The target is ribosomal-protein-serine acetyltransferase, an enzyme that acetylates the N-terminal serine of a ribosomal protein.

Target sequence: MFSRPLSHGARLAPLEVWHADELADHMDRAREHIRPWVGPTFVTDDVDGARATLTRYADRRARDAGGLFGIWRDDVLVGGVLFTTFDAAAGTCEVGCWTEPAAQGHGLVTRACTVLLDWALVTRGLHRAEWQCRADNERSAAVARRLGMTLEGVRREAWSFQGDRYDQQLWAVLAHEWRPGP

The binder, a 92-residue minibinder, starts as: SKEKVLEELSMSFLIKTKSGKEILIDVRIRLLENEEGKFFLKIDIYSASPKELKKIFSYRSEVEDKEEAKEFLKKISELYDKGKSKNFFIPE

Computed backbone of the complex, before any changes:
């Protein structure tokens, strides 16, 4: 997949096995901010952990089962978007995202997710794309809403963080509802 | 590090060895512009695991027409996507 310009000097490009140093540096800036909002195995502590994560997603990409994409601003990794699941036989996928605080508020995640959804729902012909977030993650829910997703429900106490339980929202968009981005 | 990346294509493959082991192969193709305004196509191939990233092939050549190179990379990207759609995968 190609690099895509986003806005404010940012671009979307795959986050690959050769980006372990960049991902580790990014995690040093973002780790504590994103920790409540992402899966625990996604947060890495060092270059070895970053390499393991990148390798896992490259393996999933090779199996047509996922993908990991970086949001790059001035050649610095500031966040990303991903297919947490991708099942072409079932016609379904799930999209997720993260950013460091400095990259928030510029519409980068929404634009990046639009690229992924165009590819999944139009180019690849999947039928359904899903989005999950903690119910109190207002930024994430706002992205889902801007993408035109429908809130399908709340999974009570489905999210665990630091010994506490949180509700999880499930959002989705169907291919026939999807409007290709600009 | 002084070169601007104009386009980048990456592809991931699983290759089975004679012993049946799966090896993750990642291909990186970049269209670059140097400080002199010259364009280059760079191809790197890696063997990747959680413990090690090994570059197993590297190639670099100057290209004269960046728009032809961009169109070539776009066509490769489309073929890669189609191959996956046509069960290009190694079976599970």
């Amino acid at each position: 997949m190609f690099s895509r310009p986003l806005s404010h000097g940012a671009r979307l490009a795959p986050l690959e096995v050769w980006h372990a140093d960049e991902l580790a540096d990014h995690m040093d800036r973002a780790r504590e901010h994103i920790r409540p909002w992402v899966g625990p195995t996604f947060v890495t502590d060092d270059v070895d952990g970053a390499r393991a994560t990148l390798t896992r997603y490259a393996d999933r990409r090779a199996r047509d089962a996922g993908g990991l994409f970086g949001i790059w601003r001035d050649d610095v990794l500031v966040g990303g978007v991903l297919f947490t699941t991708f099942d072409a036989a079932a016609g379904t996928c799930e999209v997720g995202c993260w950013t460091e605080p400095a990259a928030q508020g510029h519409g980068l995640v929404t634009r990046a997710c639009t690229v992924l959804l165009d590819w999944a729902l139009v180019t690849r012909g999947l039928h359904r794309a899903e989005w999950q977030c903690r119910a109190d993650n207002e930024r994430s829910a706002a992205v889902a809403r801007r993408l035109g997703m429908t809130l399908e429900g709340v999974r009570r106490e489905a999210w665990s963080f630091q010994g506490d339980r949180y509700d999880q929202q499930l959002w989705a968009v169907l291919a026939h509802e999807w409007r290709p981005g600009p | 590090s002084k070169e601007k990346v104009l386009e980048e294509l990456s592809m991931s493959f699983l290759i089975k060895t004679k012993s049946g082991k799966e090896i993750l192969i990642d291909v990186r193709i970049r269209l670059l512009e140097n400080e002199e305004g010259k364009f280059f196509l760079k191809i790197d191939i890696y063997s990747a695991s959680p413990k090690e990233l090994k570059k197993i092939f590297s190639y670099r050549s100057e290209v004269e027409d960046k728009e032809e190179a961009k169109e070539f990379l776009k066509k490769i990207s489309e073929l890669y996507d189609k191959g996956k759609s046509k069960n290009f995968f190694i079976p599970e």

The site spans the target's N-terminus, a loop from E16 to H19, a helix carrying T55 through R63, and the helical residues W119 and R124. Every structure and binding effect here is a computational prediction, not an experimental measurement. Each variant is built on, and compared with, the best design so far, called the incumbent.

## Mutations across the sheet

How does F13D+R28K+E52M, spread over three binder strands, fare? It ranks far lower, and no reliable complex is predicted. In the incumbent, binder R28 lies against the target's W18, while F13 and E52 only graze the target's A62 and R51. Losing arginine's flat group beside the tryptophan could matter, as could replacing a hydrophobic strand residue with aspartate, but the effects cannot be separated.

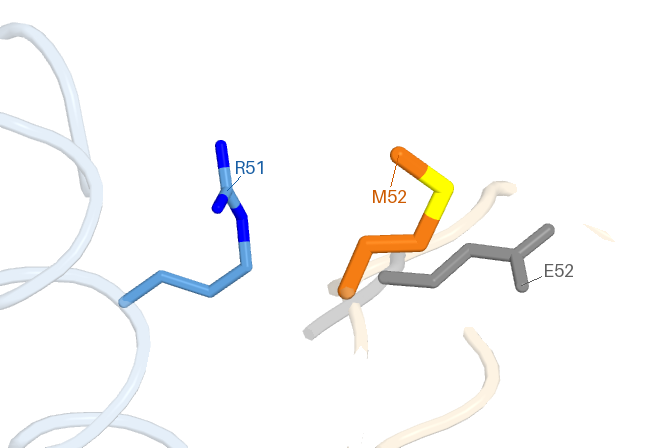
E52M near the target's R51, with the variant laid onto the earlier pose, the old side chain gray, the new one orange and target residues blue. The close-ups each come from a single predicted structure, whose polar contacts are dashed; the text goes by what most predictions agree on, which may be fewer bonds.

## Position 28

What does R28N do alone? This variant ranks far lower, with no dependable pose. Arginine is long enough to rest on the target's W18, and its charged end suits an aromatic ring. Asparagine has neither the reach nor the charge, which probably costs that contact.

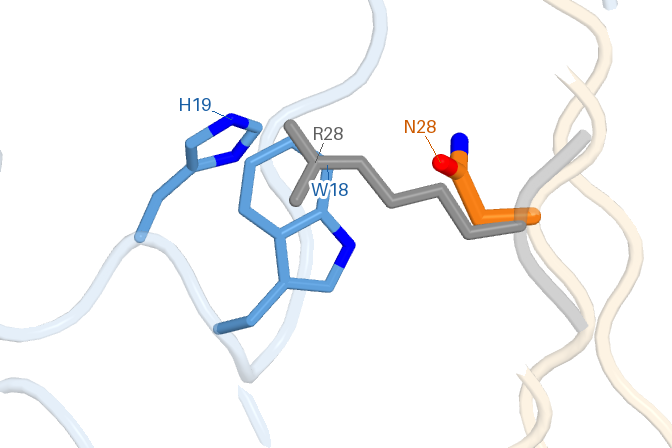
R28N beside the target's W18 and H19.

## Position 22

What follows from E22F in the second strand? The ranking barely moves. The binder's salt bridge to the target's R63 disappears and phenylalanine finds no lasting partner, while binder S77 gains a hydrogen bond to the backbone of the target's M1. The bridge appears dispensable, as exposed ones often are.

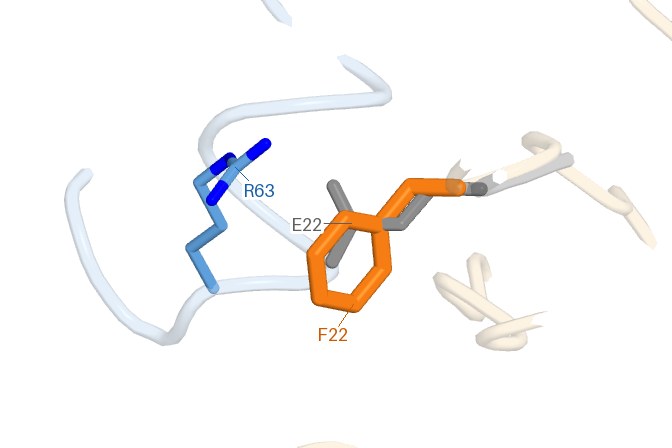
E22F beside the target's R63.

## Position 8

How does the first strand take E8L? The variant ranks far lower and cannot be placed reliably on the target. Binder E8 only brushes the target's F2 and W18, so its contacts do not explain the loss.

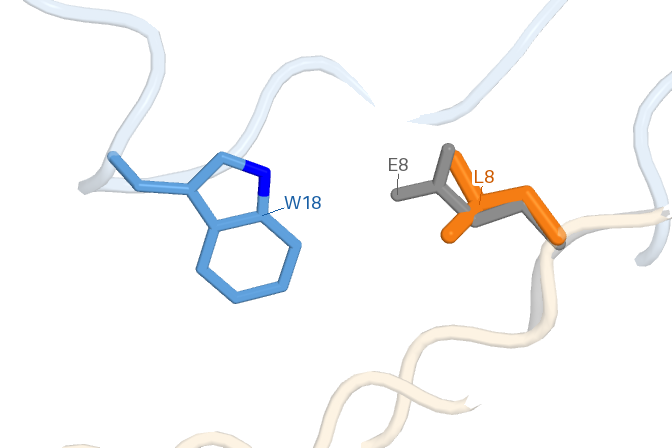
E8L near the target's W18.

## Position 12

What about S12N, further along that strand? It ranks higher and becomes the incumbent. The binder's serine sits against the target's A58 and A62. Asparagine keeps those contacts, leans on the target's R61, and hydrogen-bonds to both R61 and E16. Its amide can donate and accept hydrogen bonds, which likely suits this pair of opposite charges. Binder S77 also bonds to the backbone of the target's M1.

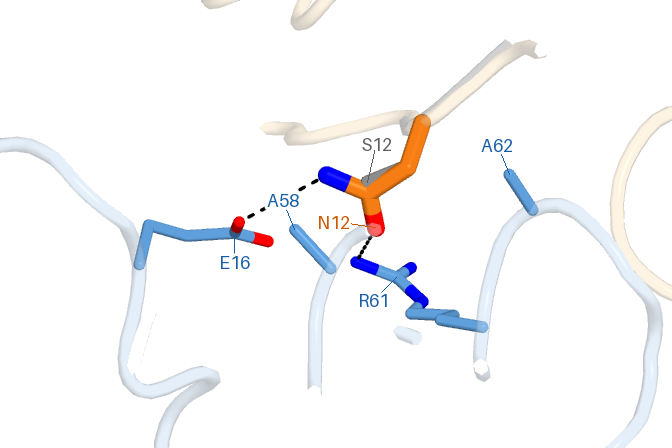
S12N among the target's E16, A58, R61 and A62.

## Two isoleucines and an aspartate

Where does F13I+E22I+S49D land? It ranks about level with the incumbent. Binder position 13 still grazes the target's A62, and I22 gives up the bridge to R63. Binder S49 has a backbone hydrogen bond to the target's T55, whereas D49 merely skims T55 and R51. The binder's L14 and A48 also lose the target's D59 and V17, respectively. These contacts seem expendable, unless the mutations offset one another.

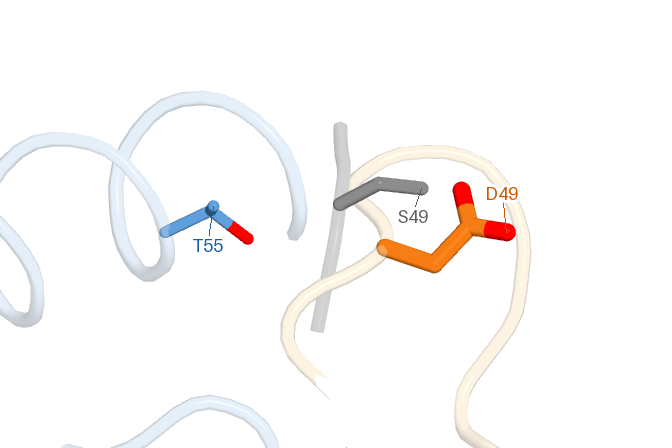
S49D beside the target's T55.

## A strand and two loops

What comes of L14E+K51H+F88L? The ranking falls sharply, and the pose becomes uncertain. In the incumbent, binder L14 rests on the target's D59, A62 and R63, while K51 hardly reaches the target and F88 has no stable contact. Putting glutamate beside the acidic D59 is a plausible cause, though it is not tested alone.

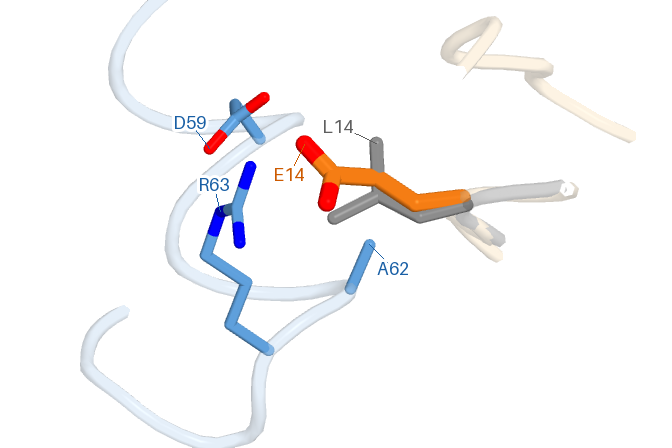
L14E near the target's D59, A62 and R63, with the variant laid onto the earlier pose.

## A strand, the helix and a loop

How does E22D+D81R+F88Y compare? It ranks far lower. Binder D22 keeps the salt bridge to the target's R63, but R81 loses the aspartate's packing and hydrogen bond with the target's W119, and the backbone bond to R124. The pose shifts: binder Y88 meets the target's R61, S10 loses its bonds to R61, and N12 leaves A58. A positive charge near the target's arginines may be responsible, although the other mutations could contribute.

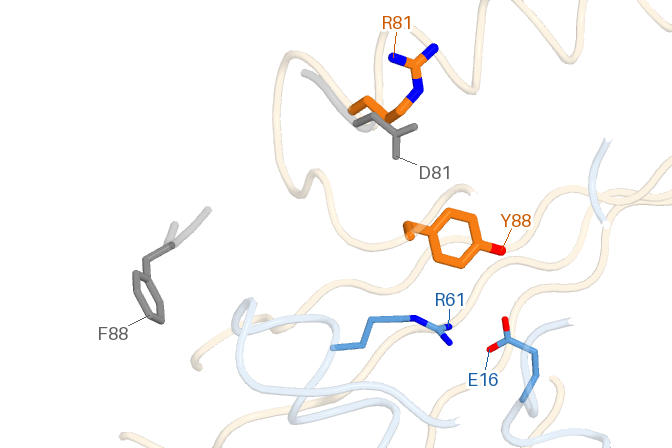
F88Y and D81R with the target's E16 and R61, the old binder laid onto the new pose.

## Position 77

What happens with S77I in the binder's helix? The ranking is essentially unchanged. Serine hydrogen-bonds to the backbone of the target's M1 and touches F2, whereas isoleucine simply lies against M1. Binder E8 also picks up the target's P14. The new packing may roughly repay the lost bond.

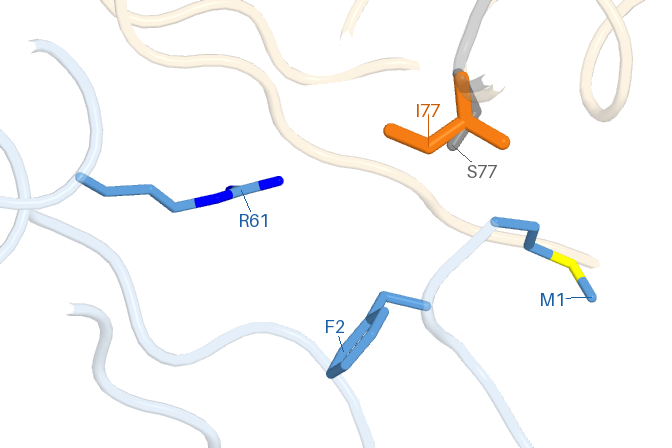
S77I near the target's M1, F2 and R61.

## Positions 48, 52 and 84

What is the effect of A48I+E52K+K84R? This variant ranks lower. Binder I48 adds the target's T55 to its V17 contact, and K52 has no steady partner. Binder R84 reaches the target's W119 and forms a salt bridge with D64, but sits near the like charges of both R61 and R124. The binder's D26 moves from the target's V17 to W18, while L14 loses D59 and P50 loses A52. Repulsion or crowding may outweigh the added contacts.

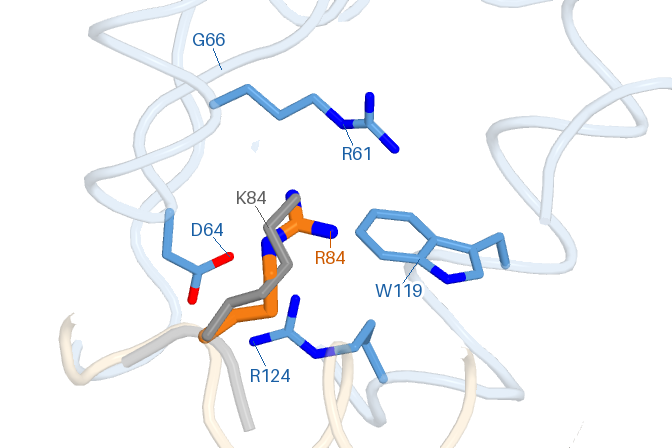
K84R among the target's R61, D64, W119 and R124.

## Positions 26, 84 and 85

And what of D26S+K84W+S85G? It ranks higher and takes over as the incumbent. Binder D26 lies against the target's V17 but close to the acidic E16, and binder K84 touches the target's D64 but is near the basic R61. Both like-charge pairings vanish, though S26 makes only faint contact and W84 and G85 make none that lasts.

Elsewhere, binder D81 gains hydrogen bonds involving the target's M1 and W119, while S10 loses its bonds to R61 and L9 leaves F2. Relief of repulsion is a reasonable explanation, but no single mutation can take the credit.

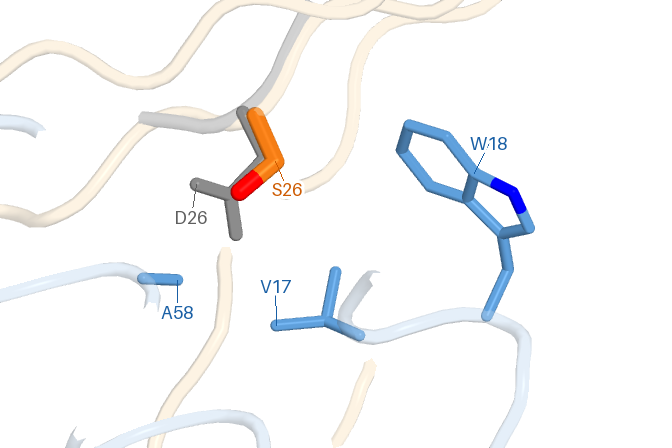
D26S near the target's V17, W18 and A58.

## Positions 12, 53 and 72

How does N12S+L53V+F72I do? It ranks below the incumbent. Back as serine, binder position 12 loses its hydrogen bond to the target's E16. Binder V53 keeps the target's V17 but exchanges W18 for R51, and position 72 stays out of steady contact. The result fits the earlier gain from asparagine, though leaving W18 may also cost something.

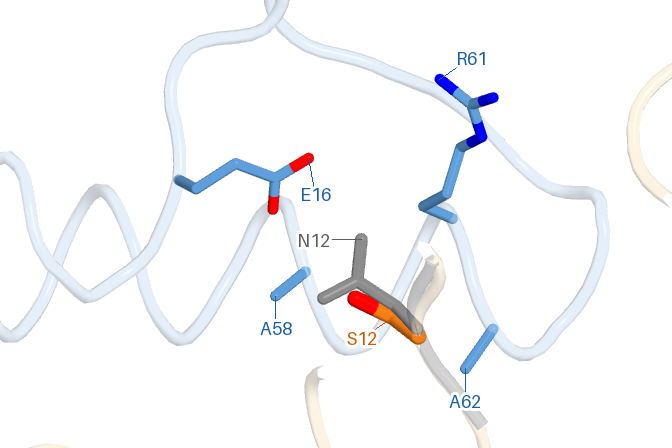
N12S among the target's E16, A58, R61 and A62.

## Position 23

What does I23H bring to the second strand? There is no clear change in rank. Neither side chain holds a contact with the target, which may explain the tolerance. Binder L24 gains packing on the target's T55, and binder D81 on W119, without evident benefit.

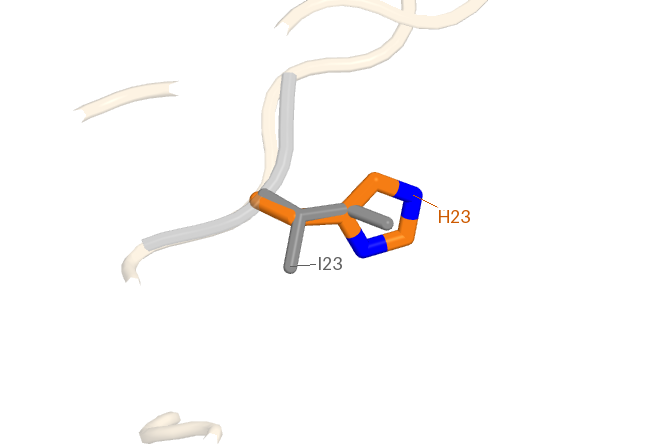
I23H, with no target residue close enough to be drawn.

## Position 48

How does the third strand respond to A48S? The variant ranks alongside the incumbent. Serine preserves the contact with the target's V17 and adds a hydrogen bond to T55, but binder P50 loses its packing on that threonine. The exchange appears roughly even.

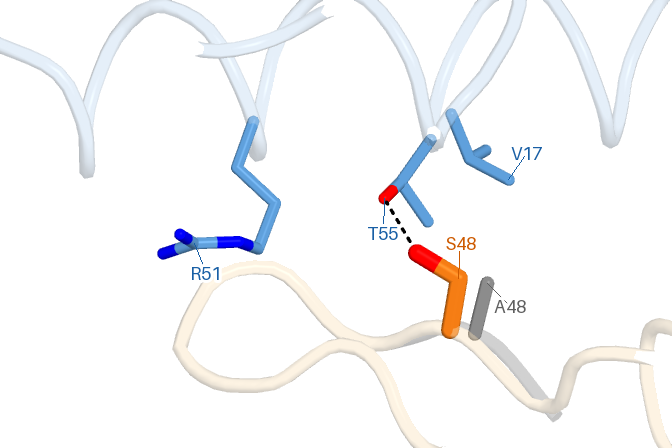
A48S near the target's V17, R51 and T55.

## Positions 12, 53 and 81

What results from N12F+L53V+D81W? It ranks far lower, leaving no trustworthy pose. In the incumbent, binder N12 bonds to the target's E16, and L53 covers V17 and W18. Binder D81 forms a salt bridge with the target's R61 and hydrogen bonds with M1 and W119. Bulky aromatics at 12 and 81 probably disrupt this polar network, and valine shortens the reach toward W18, but each one's share is unknown.

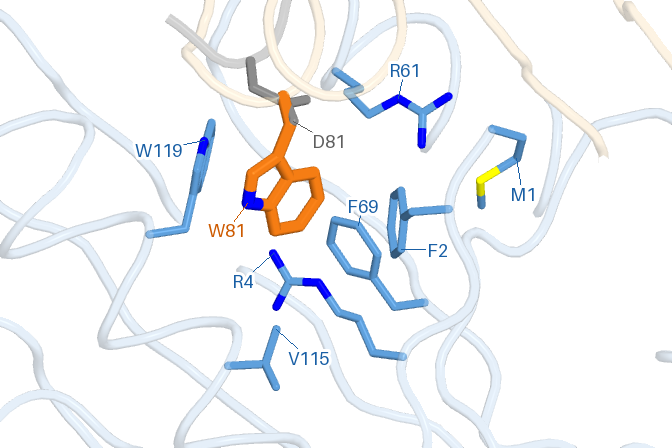
D81W among target residues including M1, F2, R61 and W119.

## Position 52

What does E52V do in the fourth strand? It ranks much the same. Glutamate and valine both only graze the target's R51, so this binder position seems to contribute little.

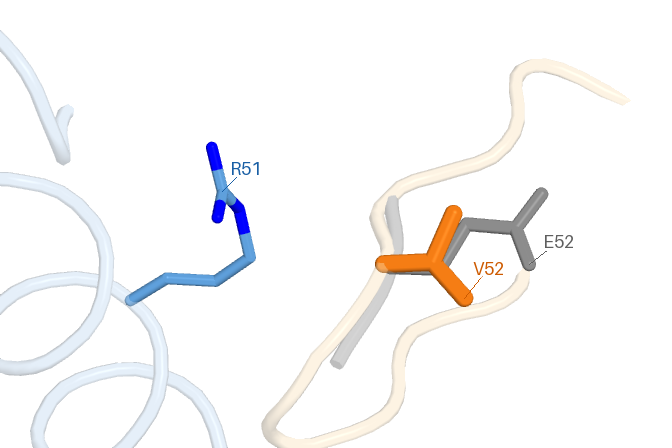
E52V near the target's R51.

## What the target favors

The best design carries S12N+D26S+K84W+S85G. It ranks far higher than the start, and its interface is predicted with confidence.

Final sequence: SKEKVLEELSMNFLIKTKSGKEILISVRIRLLENEEGKFFLKIDIYSASPKELKKIFSYRSEVEDKEEAKEFLKKISELYDKGWGKNFFIPE

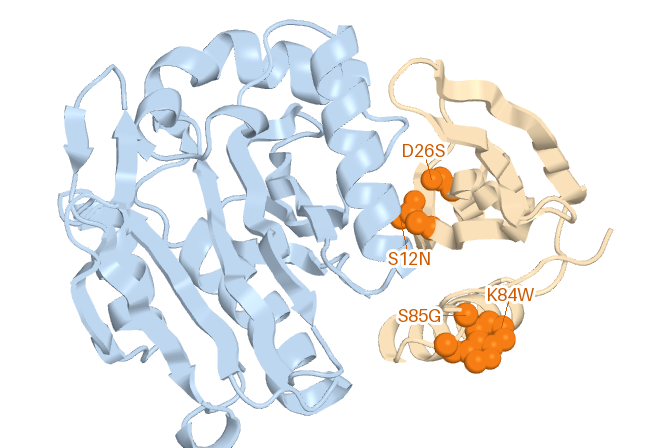
The final complex, with the target pale blue, the binder pale orange and side chains that differ from the start as orange spheres.

The predictions favor a binder sheet that covers the target's V17 and W18 and the neighboring helix. Binder R28, Y46 and L53 surround W18, and arginine at 28 does much better than asparagine. Leucines at binder positions 14 and 24 rest on the target's helix, while asparagine at 12 fits against A58 and A62 and bonds to E16, as does binder S10. Aspartate at binder position 81 links the target's M1, R61 and W119; arginine and tryptophan appear there only in combinations that rank far lower.

Binder positions 22, 23, 52 and 77 tolerate the single mutations tried, and 48 accepts serine, but E8 is best kept despite its faint contacts. On evidence from combined mutations, the predictions favor uncharged residues at binder positions 26 and 84, and avoiding acid at 14 or bulk at 12. Above all, they favor keeping W18 covered and keeping like charges away from the target's E16 and R61.